Student: The target is a colicin immunity domain-containing protein from Actinomycetes.

Target sequence: MAQQLKLVDALLNGSLSGPDFARAWLAERRESLNMGERLREPFDRALNQVFYAIEDYVIDPELREPGDMTDDDLVNCVAAARELIDGLRQ

Starting nanobody: QVQLVESGGGLVQAGGSLRLSCAASGFISRKGFIYWYRQAPGKEREWVAAISARGRNIEYADSVKGRFTISRDNAKNTVYLQMNSLKPEDTAVYYCYVEDDGEYWGQGTQVTVSA

Predicted complex (target, then binder):
């Protein structure tokens, strides 16, 4: 959780690009699987929204086609997930 | 429900090649990632490669980059791992893994690379 939130904040504040964010997120998710780490519902749902957004996001900009998810679209999806997480922290 | 069956493993000399297949039964995912992992005796499971459901995103572990190629054939519901320039260090049981509406592991296929 803490590392994923750091990645989210870095993307949203502009210090991490969309492609670098996507690669880091996927690497962190794979590491969480290896460590047997479990996330509490509903936090798991919010983090899965980021994962599914990255699935539709073509990481290499040179391979993108018209209609593909843009960097701005990725940022918007991640911001929405952050809002969901913030709403659950009460 | 998804069942995964790996095949294509075997004994090969260093420098050789093998092609692994992961056939999915009942699997109709258009989202998520399909992964190859491997596990040598006495060691923890290690990620090898990933391909997105549409095949547009592909990632490799540094230890195999340039030597292994992951691909998929959606018409056959099958993911492939082409392994070239094999080294004894690649000896392991190779598993495919799917993260979709659940977590699904295959039973594994043994790859043994002799010096």
């Amino acid at each position: 959780m803490a590392q994923q939130l750091k990645l989210v904040d870095a993307l949203l504040n502009g210090s991490l690009s969309g492609p670098d964010f996507a690669r880091a997120w996927l690497a962190e998710r794979r590491e969480s699987l290896n460590m047997g780490e479990r996330l509490r519902e509903p936090f798991d749902r919010a983090l899965n929204q980021v994962f599914y957004a990255i699935e539709d996001y073509v990481i290499d900009p040179e391979l993108r086609e018209p209609g593909d998810m843009t960097d701005d679209d990725l940022v918007n999806c991640v911001a929405a997930a952050r809002e969901l997480i913030d709403g659950l922290r009460q | 429900q998804v069942q995964l069956v790996e095949s294509g493993g075997g004994l090969v000399q260093a420098g050789g090649s093998l092609r692994l297949s992961c056939a999915a039964s009942g699997f109709i995912s258009r989202k998520g990632f399909i992964y190859w992992y491997r596990q040598a005796p006495g060691k923890e499971r290690e990620w090898v490669a990933a391909i997105s459901a549409r095949g547009r995103n592909i990632e490799y572990a540094d230890s195999v980059k340039g030597r292994f190629t992951i691909s998929r054939d959606n018409a056959k519901n099958t993911v492939y791992l082409q392994m070239n320039s094999l080294k004894p260090e690649d000896t392991a049981v190779y598993y495919c893994y799917v993260e979709d509406d659940g977590e699904y592991w295959g039973q594994g296929t043994q790859v043994t690379v002799s010096a």

Tutor: All the structures and binding outcomes we discuss are computer predictions rather than measurements.

Student: Numbering each chain sequentially, the binder's Phe33 sits in CDR1 against target Leu26, Phe51 and Glu55, and Tyr97 in CDR3 against target Leu33. Could Phe33Val with Tyr97His weaken the interaction?

Tutor: Yes, the predicted weakening is large, so the starting design remains the incumbent. No reliable bound arrangement emerges. Valine may be too small to cover that largely hydrophobic patch, though histidine could share the blame.

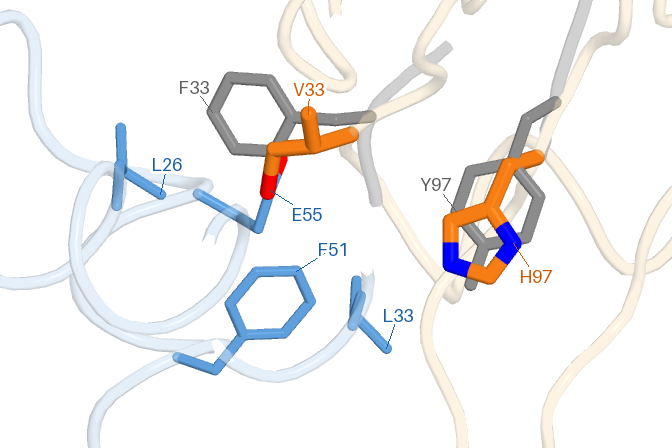
Phe33Val and Tyr97His near target Leu26, Leu33, Phe51 and Glu55, with old side chains gray, new ones orange and target residues blue. Dashes in these pictures mark polar contacts in a single prediction; the description keeps to bonds found in a majority of the models.

Student: In CDR3, Glu99 forms a salt bridge with target Arg29, while Asp100 has no steady partner. Characterise the effect of Glu99Asp with Asp100Ser.

Tutor: Favourable: predicted binding improves, and this variant becomes the incumbent. Asp99 keeps the bridge and lies against target Leu33 and Phe51, while Ser100's backbone hydrogen-bonds to target Tyr52. Binder Tyr37 loses touch with Leu33, but the shorter side chains may seat the loop more closely.

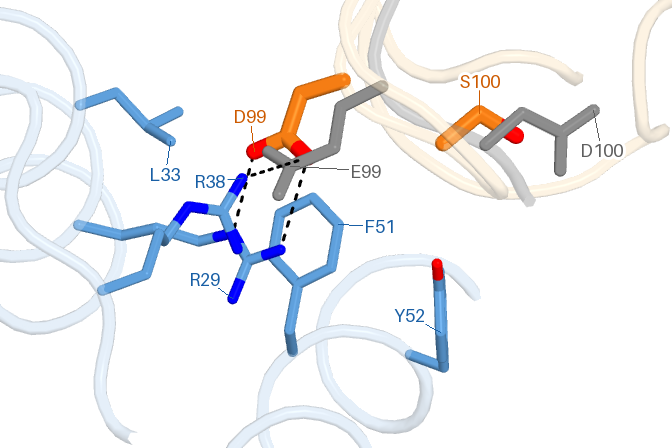
Glu99Asp and Asp100Ser with target Arg29, Leu33, Phe51 and Tyr52.

Student: How does Phe33Tyr with Asp99Glu stack up against the incumbent? These alter the ring on target Leu26, Phe51 and Glu55, and the acid paired with target Arg29.

Tutor: Behind it, in the model. Tyr33 keeps the same neighbours, and Glu99 still pairs with Arg29, though it leaves Leu33. The added hydroxyl or the longer acid may fit less well, but the contacts hardly explain the decline.

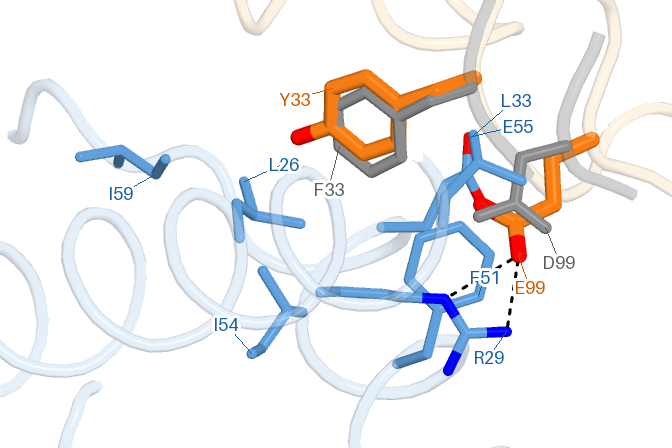
Phe33Tyr and Asp99Glu with target Leu26, Arg29, Phe51 and Glu55.

Student: Binder Tyr35 in CDR1 rests on target Arg30. Asn57 in CDR2 hydrogen-bonds to the backbone of target Ile54, Tyr57 and Ile59. I only have budget for improvements. Does Tyr35Arg with Asn57Ser qualify?

Tutor: It doesn't; predicted binding falls sharply, with no dependable complex. Arginine beside Arg30 could be repelled, and serine may be too short to reproduce the amide's bonds.

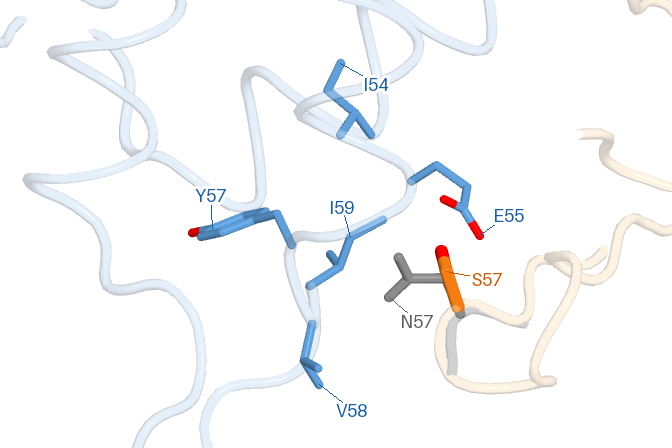
Asn57Ser laid onto the earlier design's pose, near target Ile54, Tyr57 and Ile59.

Student: Returning to the ring on target Leu26 and Phe51 and the acid at target Arg29, is Phe33Ser with Asp99Asn better, worse or the same?

Tutor: Far worse, by prediction, and the binder cannot be placed with confidence. Serine offers little hydrophobic surface and asparagine cannot form a salt bridge, so either loss could matter.

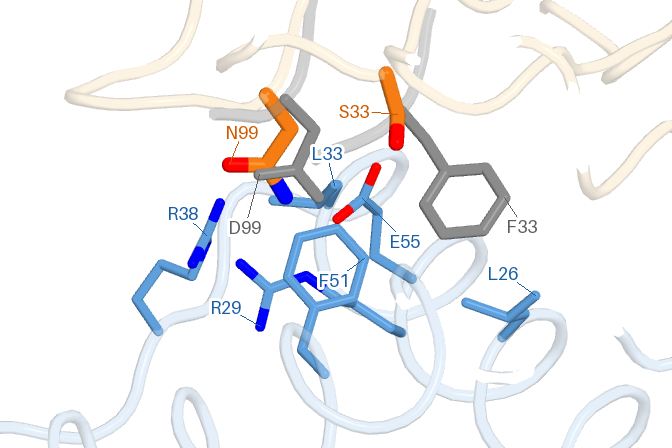
Phe33Ser and Asp99Asn laid onto the earlier design's pose, near target Leu26, Arg29 and Phe51.

Student: Binder Arg54 in CDR2 pairs with target Asp56, as Asp99 does with target Arg29. Gain, loss or no change from Arg54Lys with Asp99Asn?

Tutor: A large predicted loss, again without a trustworthy pose. Lysine keeps its charge, so I suspect the neutralised Asp99, although neither replacement appears alone.

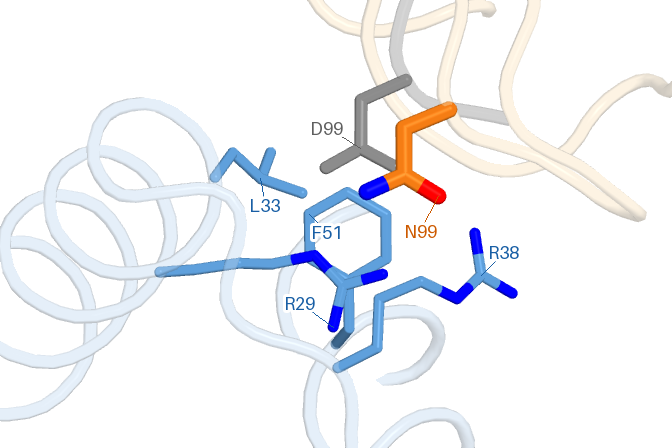
Asp99Asn beside target Arg29, Leu33 and Phe51.

Student: Binder Lys31 in CDR1 leans on target Tyr52, and Glu103 in CDR3 pairs with target Arg38. Could Lys31Arg with Glu103Tyr weaken the interaction?

Tutor: Unlikely; it is predicted to strengthen it, making this the new incumbent. Arg31 hydrogen-bonds to Tyr52's backbone and forms salt bridges with target Glu55 and Asp56. Tyr103 trades its bridge for packing against target Leu33 and Arg38. Arginine's broad charged tip plausibly suits the acidic patch, but the ring may contribute too.

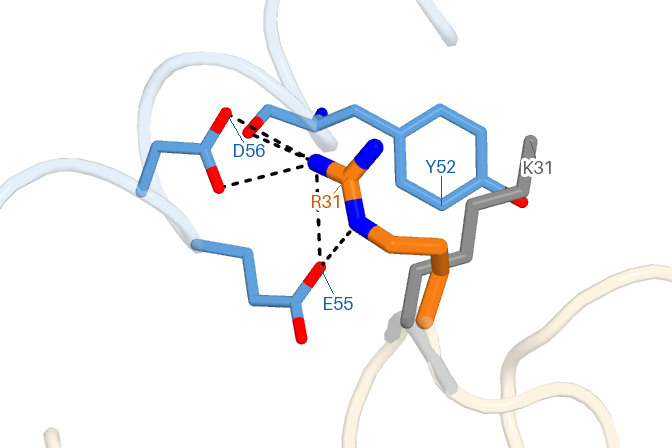
Lys31Arg with target Tyr52, Glu55 and Asp56.

Student: In CDR2, Ser52 only grazes target Glu55, while Arg56 lies on target Val58 and pairs with Asp68. Characterise the effect of Ser52His with Arg56Glu.

Tutor: Strongly unfavourable in the prediction. His52 settles against Glu55, but Glu56 loses the bridge and scarcely reaches Val58. Binder Arg31, Phe33 and Ser100 also shed contacts. Reversing a charge near an acidic target loop is a likely cause.

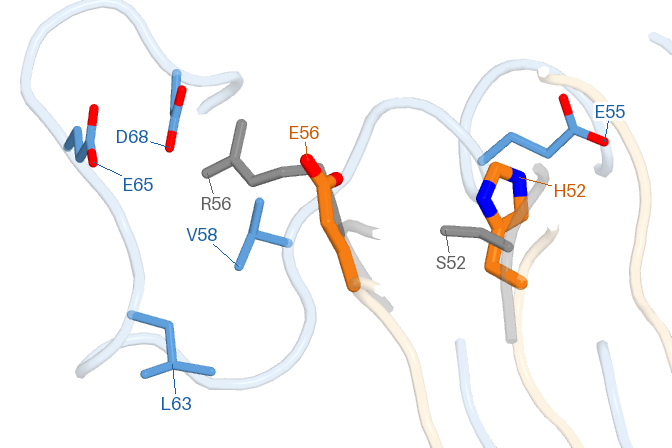
Ser52His and Arg56Glu with target Glu55, Val58 and Asp68.

Student: The backbone of binder Gly32 in CDR1 hydrogen-bonds to target Glu55, and Arg54 pairs with target Asp56. How does Gly32Ser with Arg54Ile stack up?

Tutor: Far behind the incumbent, as modelled. Both interactions vanish, and the new residues merely brush the target. Isoleucine cannot complement an acid, and a side chain at 32 may disturb the loop, since binder Arg31 also loses its bridge to Glu55.

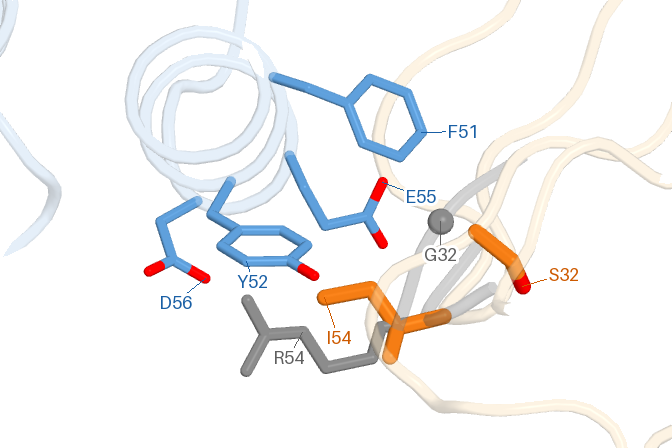
Gly32Ser and Arg54Ile with target Phe51, Glu55 and Asp56.

Student: Binder Ser52 has little contact with target Glu55, and Tyr103 covers target Leu33 and Arg38. Does Ser52Asn with Tyr103Gln earn a place in my budget?

Tutor: It does; predicted binding goes up, and it takes over as incumbent. Asn52 hydrogen-bonds to both the side chain and backbone of Glu55. Gln103 keeps only Leu33, and binder Arg31 no longer bridges to Glu55. The new hydrogen bonds may outweigh those losses, though the two replacements cannot be separated.

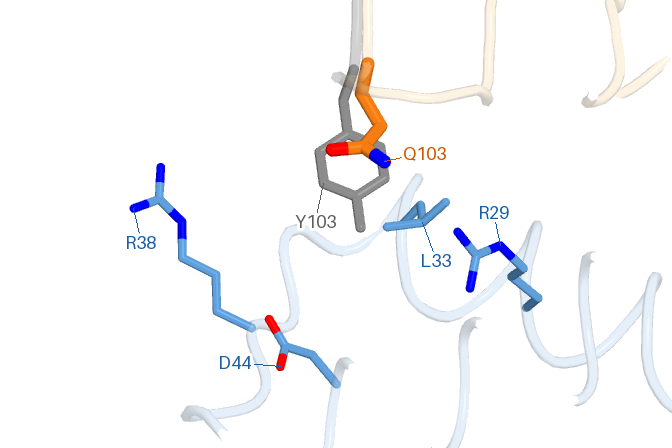
Tyr103Gln with target Leu33 and Arg38.

Student: Binder Tyr35 rests on target Arg30. Arg56 now bonds to target Leu63's backbone, besides contacting Val58 and Asp68. Is Tyr35Asp with Arg56Tyr better, worse or the same?

Tutor: Worse, the model says. Asp35 hardly reaches Arg30 despite its opposite charge. Tyr56 keeps Val58 and bonds to the backbone of target Glu55 and Asp56, but gives up Leu63 and Asp68. Those new bonds apparently don't repay the lost packing and charge pairing.

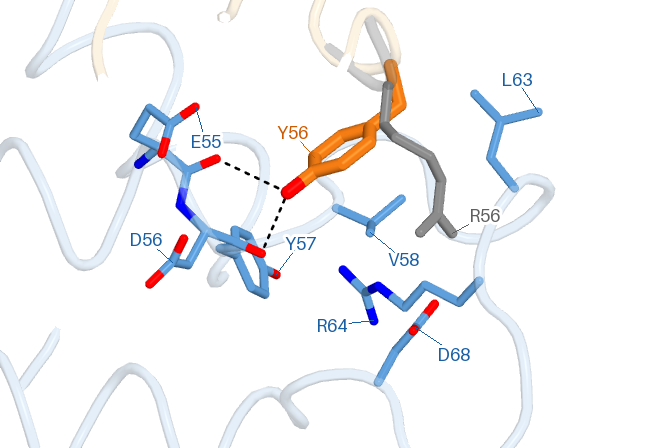
Arg56Tyr with target Glu55, Asp56, Val58, Leu63 and Asp68.

Student: Binder Glu59 in CDR2 packs and pairs with target Arg23, and Ser100's backbone bonds to target Tyr52. Gain, loss or no change from Glu59Asp with Ser100Thr?

Tutor: Essentially no predicted change, so the incumbent stays. Asp59 keeps the salt bridge with less packing, and Thr100 keeps the backbone bond. Preserving both interactions probably explains the tolerance.

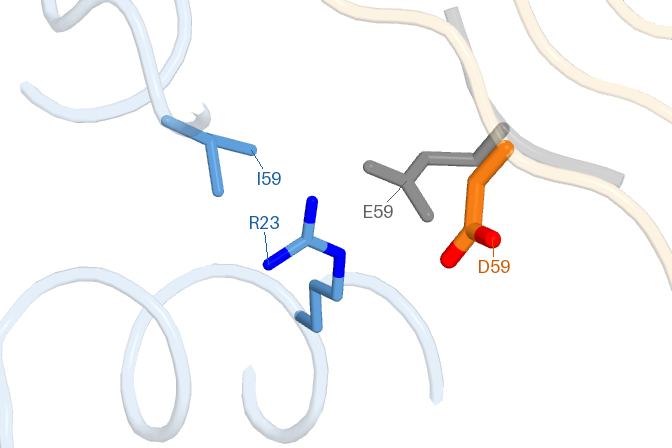
Glu59Asp with target Arg23 and Ile59.

Student: Binder Arg31 now just rests on target Tyr52, while Asp99 contacts target Arg29 and Phe51. Could Arg31Gln with Asp99Glu weaken the interaction?

Tutor: Yes, it likely weakens it greatly. Gln31 touches Tyr52 and Glu55, and Glu99 keeps both partners, but binder Asp101 loses a hydrogen bond to Tyr52 and Gln103 leaves target Leu33. The longer acid may shift CDR3, or removing a positive charge near the target's acids may be costly.

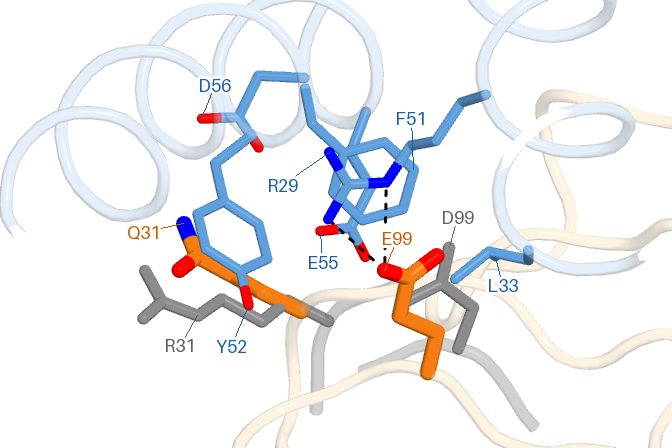
Arg31Gln and Asp99Glu with target Arg29, Phe51, Tyr52 and Glu55.

Student: Binder Asn52 hydrogen-bonds to target Glu55, and Tyr97 now barely meets target Leu33. Characterise the effect of Asn52Asp with Tyr97Leu.

Tutor: Neutral: predicted binding is about level, and the incumbent stays. Asp52 loses the hydrogen bonds and puts like charges together. However, Leu97 packs against Leu33, and binder Arg31 regains its bridge to Glu55. These changes may cancel, or Asn52's bonds may matter less than they appear to.

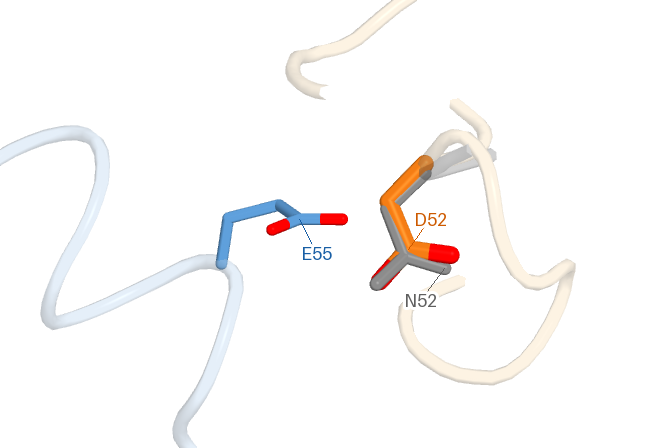
Asn52Asp beside target Glu55.

Student: With binder Arg31 on target Tyr52 and Arg54 paired with target Asp56, how does Arg31Val with Arg54Lys stack up?

Tutor: It is predicted to fall behind. Lys54 preserves the bridge, while Val31 only skims Tyr52 and Glu55. That suggests position 31 benefits from reach or charge, without clearing lysine of blame.

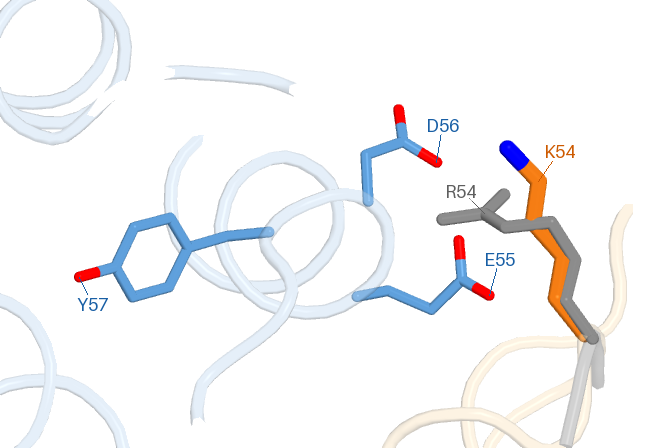
Arg54Lys with target Glu55, Asp56 and Tyr57.

Student: Binder Gly32 now lightly touches target Phe51, Tyr52 and Glu55, and Arg56 holds target Val58, Leu63 and Asp68. Does Gly32Arg with Arg56His qualify as an improvement?

Tutor: It doesn't; computed binding drops steeply. Arg32 bonds to Tyr52 and Glu55, but His56 retains only Val58, and binder Arg45, Asp101 and Gln103 lose contacts. Histidine probably lacks the reach and charge for Asp68, and the bulk at 32 may displace the binder.

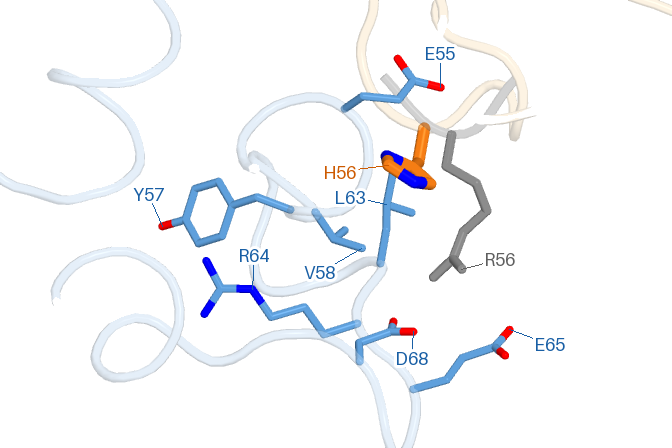
Arg56His with target Val58, Leu63 and Asp68.

Student: Binder Asn57 bonds to the backbone of target Tyr57 and Ile59, and Asp99 contacts target Arg29 and Phe51. Is Asn57Val with Asp99Tyr better, worse or the same?

Tutor: Much worse in the prediction, which yields no convincing complex. Valine's side chain cannot hydrogen-bond, and tyrosine replaces a compact charge with a bulky ring, so two anchors are probably lost together.

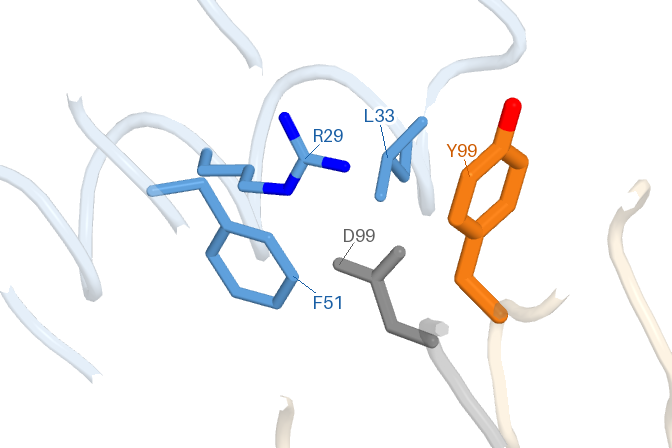
Asp99Tyr laid onto the earlier design's pose, near target Arg29, Leu33 and Phe51.

Student: Which design is best overall, and what does this target want?

Tutor: The best carries Lys31Arg, Ser52Asn, Glu99Asp, Asp100Ser and Glu103Gln. It is predicted to bind far better than the start, with moderate confidence in its interface.

Final sequence: QVQLVESGGGLVQAGGSLRLSCAASGFISRRGFIYWYRQAPGKEREWVAAINARGRNIEYADSVKGRFTISRDNAKNTVYLQMNSLKPEDTAVYYCYVDSDGQYWGQGTQVTVSA

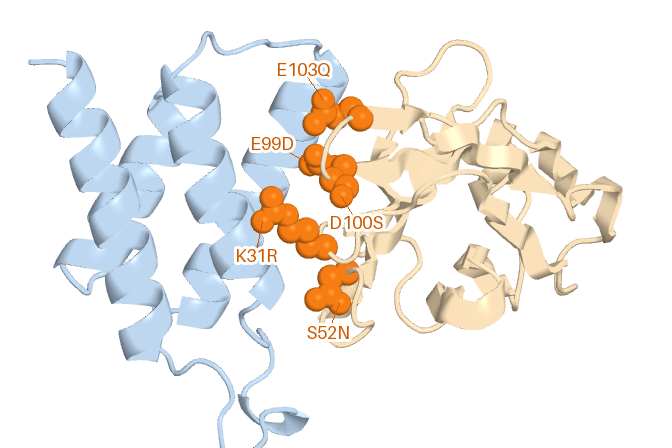
The whole final complex, target pale blue and binder pale orange, with side chains that differ from the start as orange spheres.

Tutor: Because the replacements come in pairs, each positional preference is an inference. The predictions favor binder Phe33 on the target's Leu26 and Phe51 patch, Tyr35 against target Arg30, and an asparagine at 57 to bond with the target's loop backbone.

They also favor complementary charges: binder arginines at 31, 54 and 56 towards the acidic region of target Glu55, Asp56 and Asp68, a short acid at 99 for target Arg29, and either acid at 59 for target Arg23. Binder Asn52 suits target Glu55, and serine or threonine at 100 allows a backbone bond to target Tyr52. Positions 52, 97 and 103 appear to allow some variety.

The predictions argue against shrinking the binder's rings at 33 and 35, adding a side chain at 32, removing the amide at 57, giving up the positive charges at 31, 54 and 56, or neutralising or lengthening Asp99.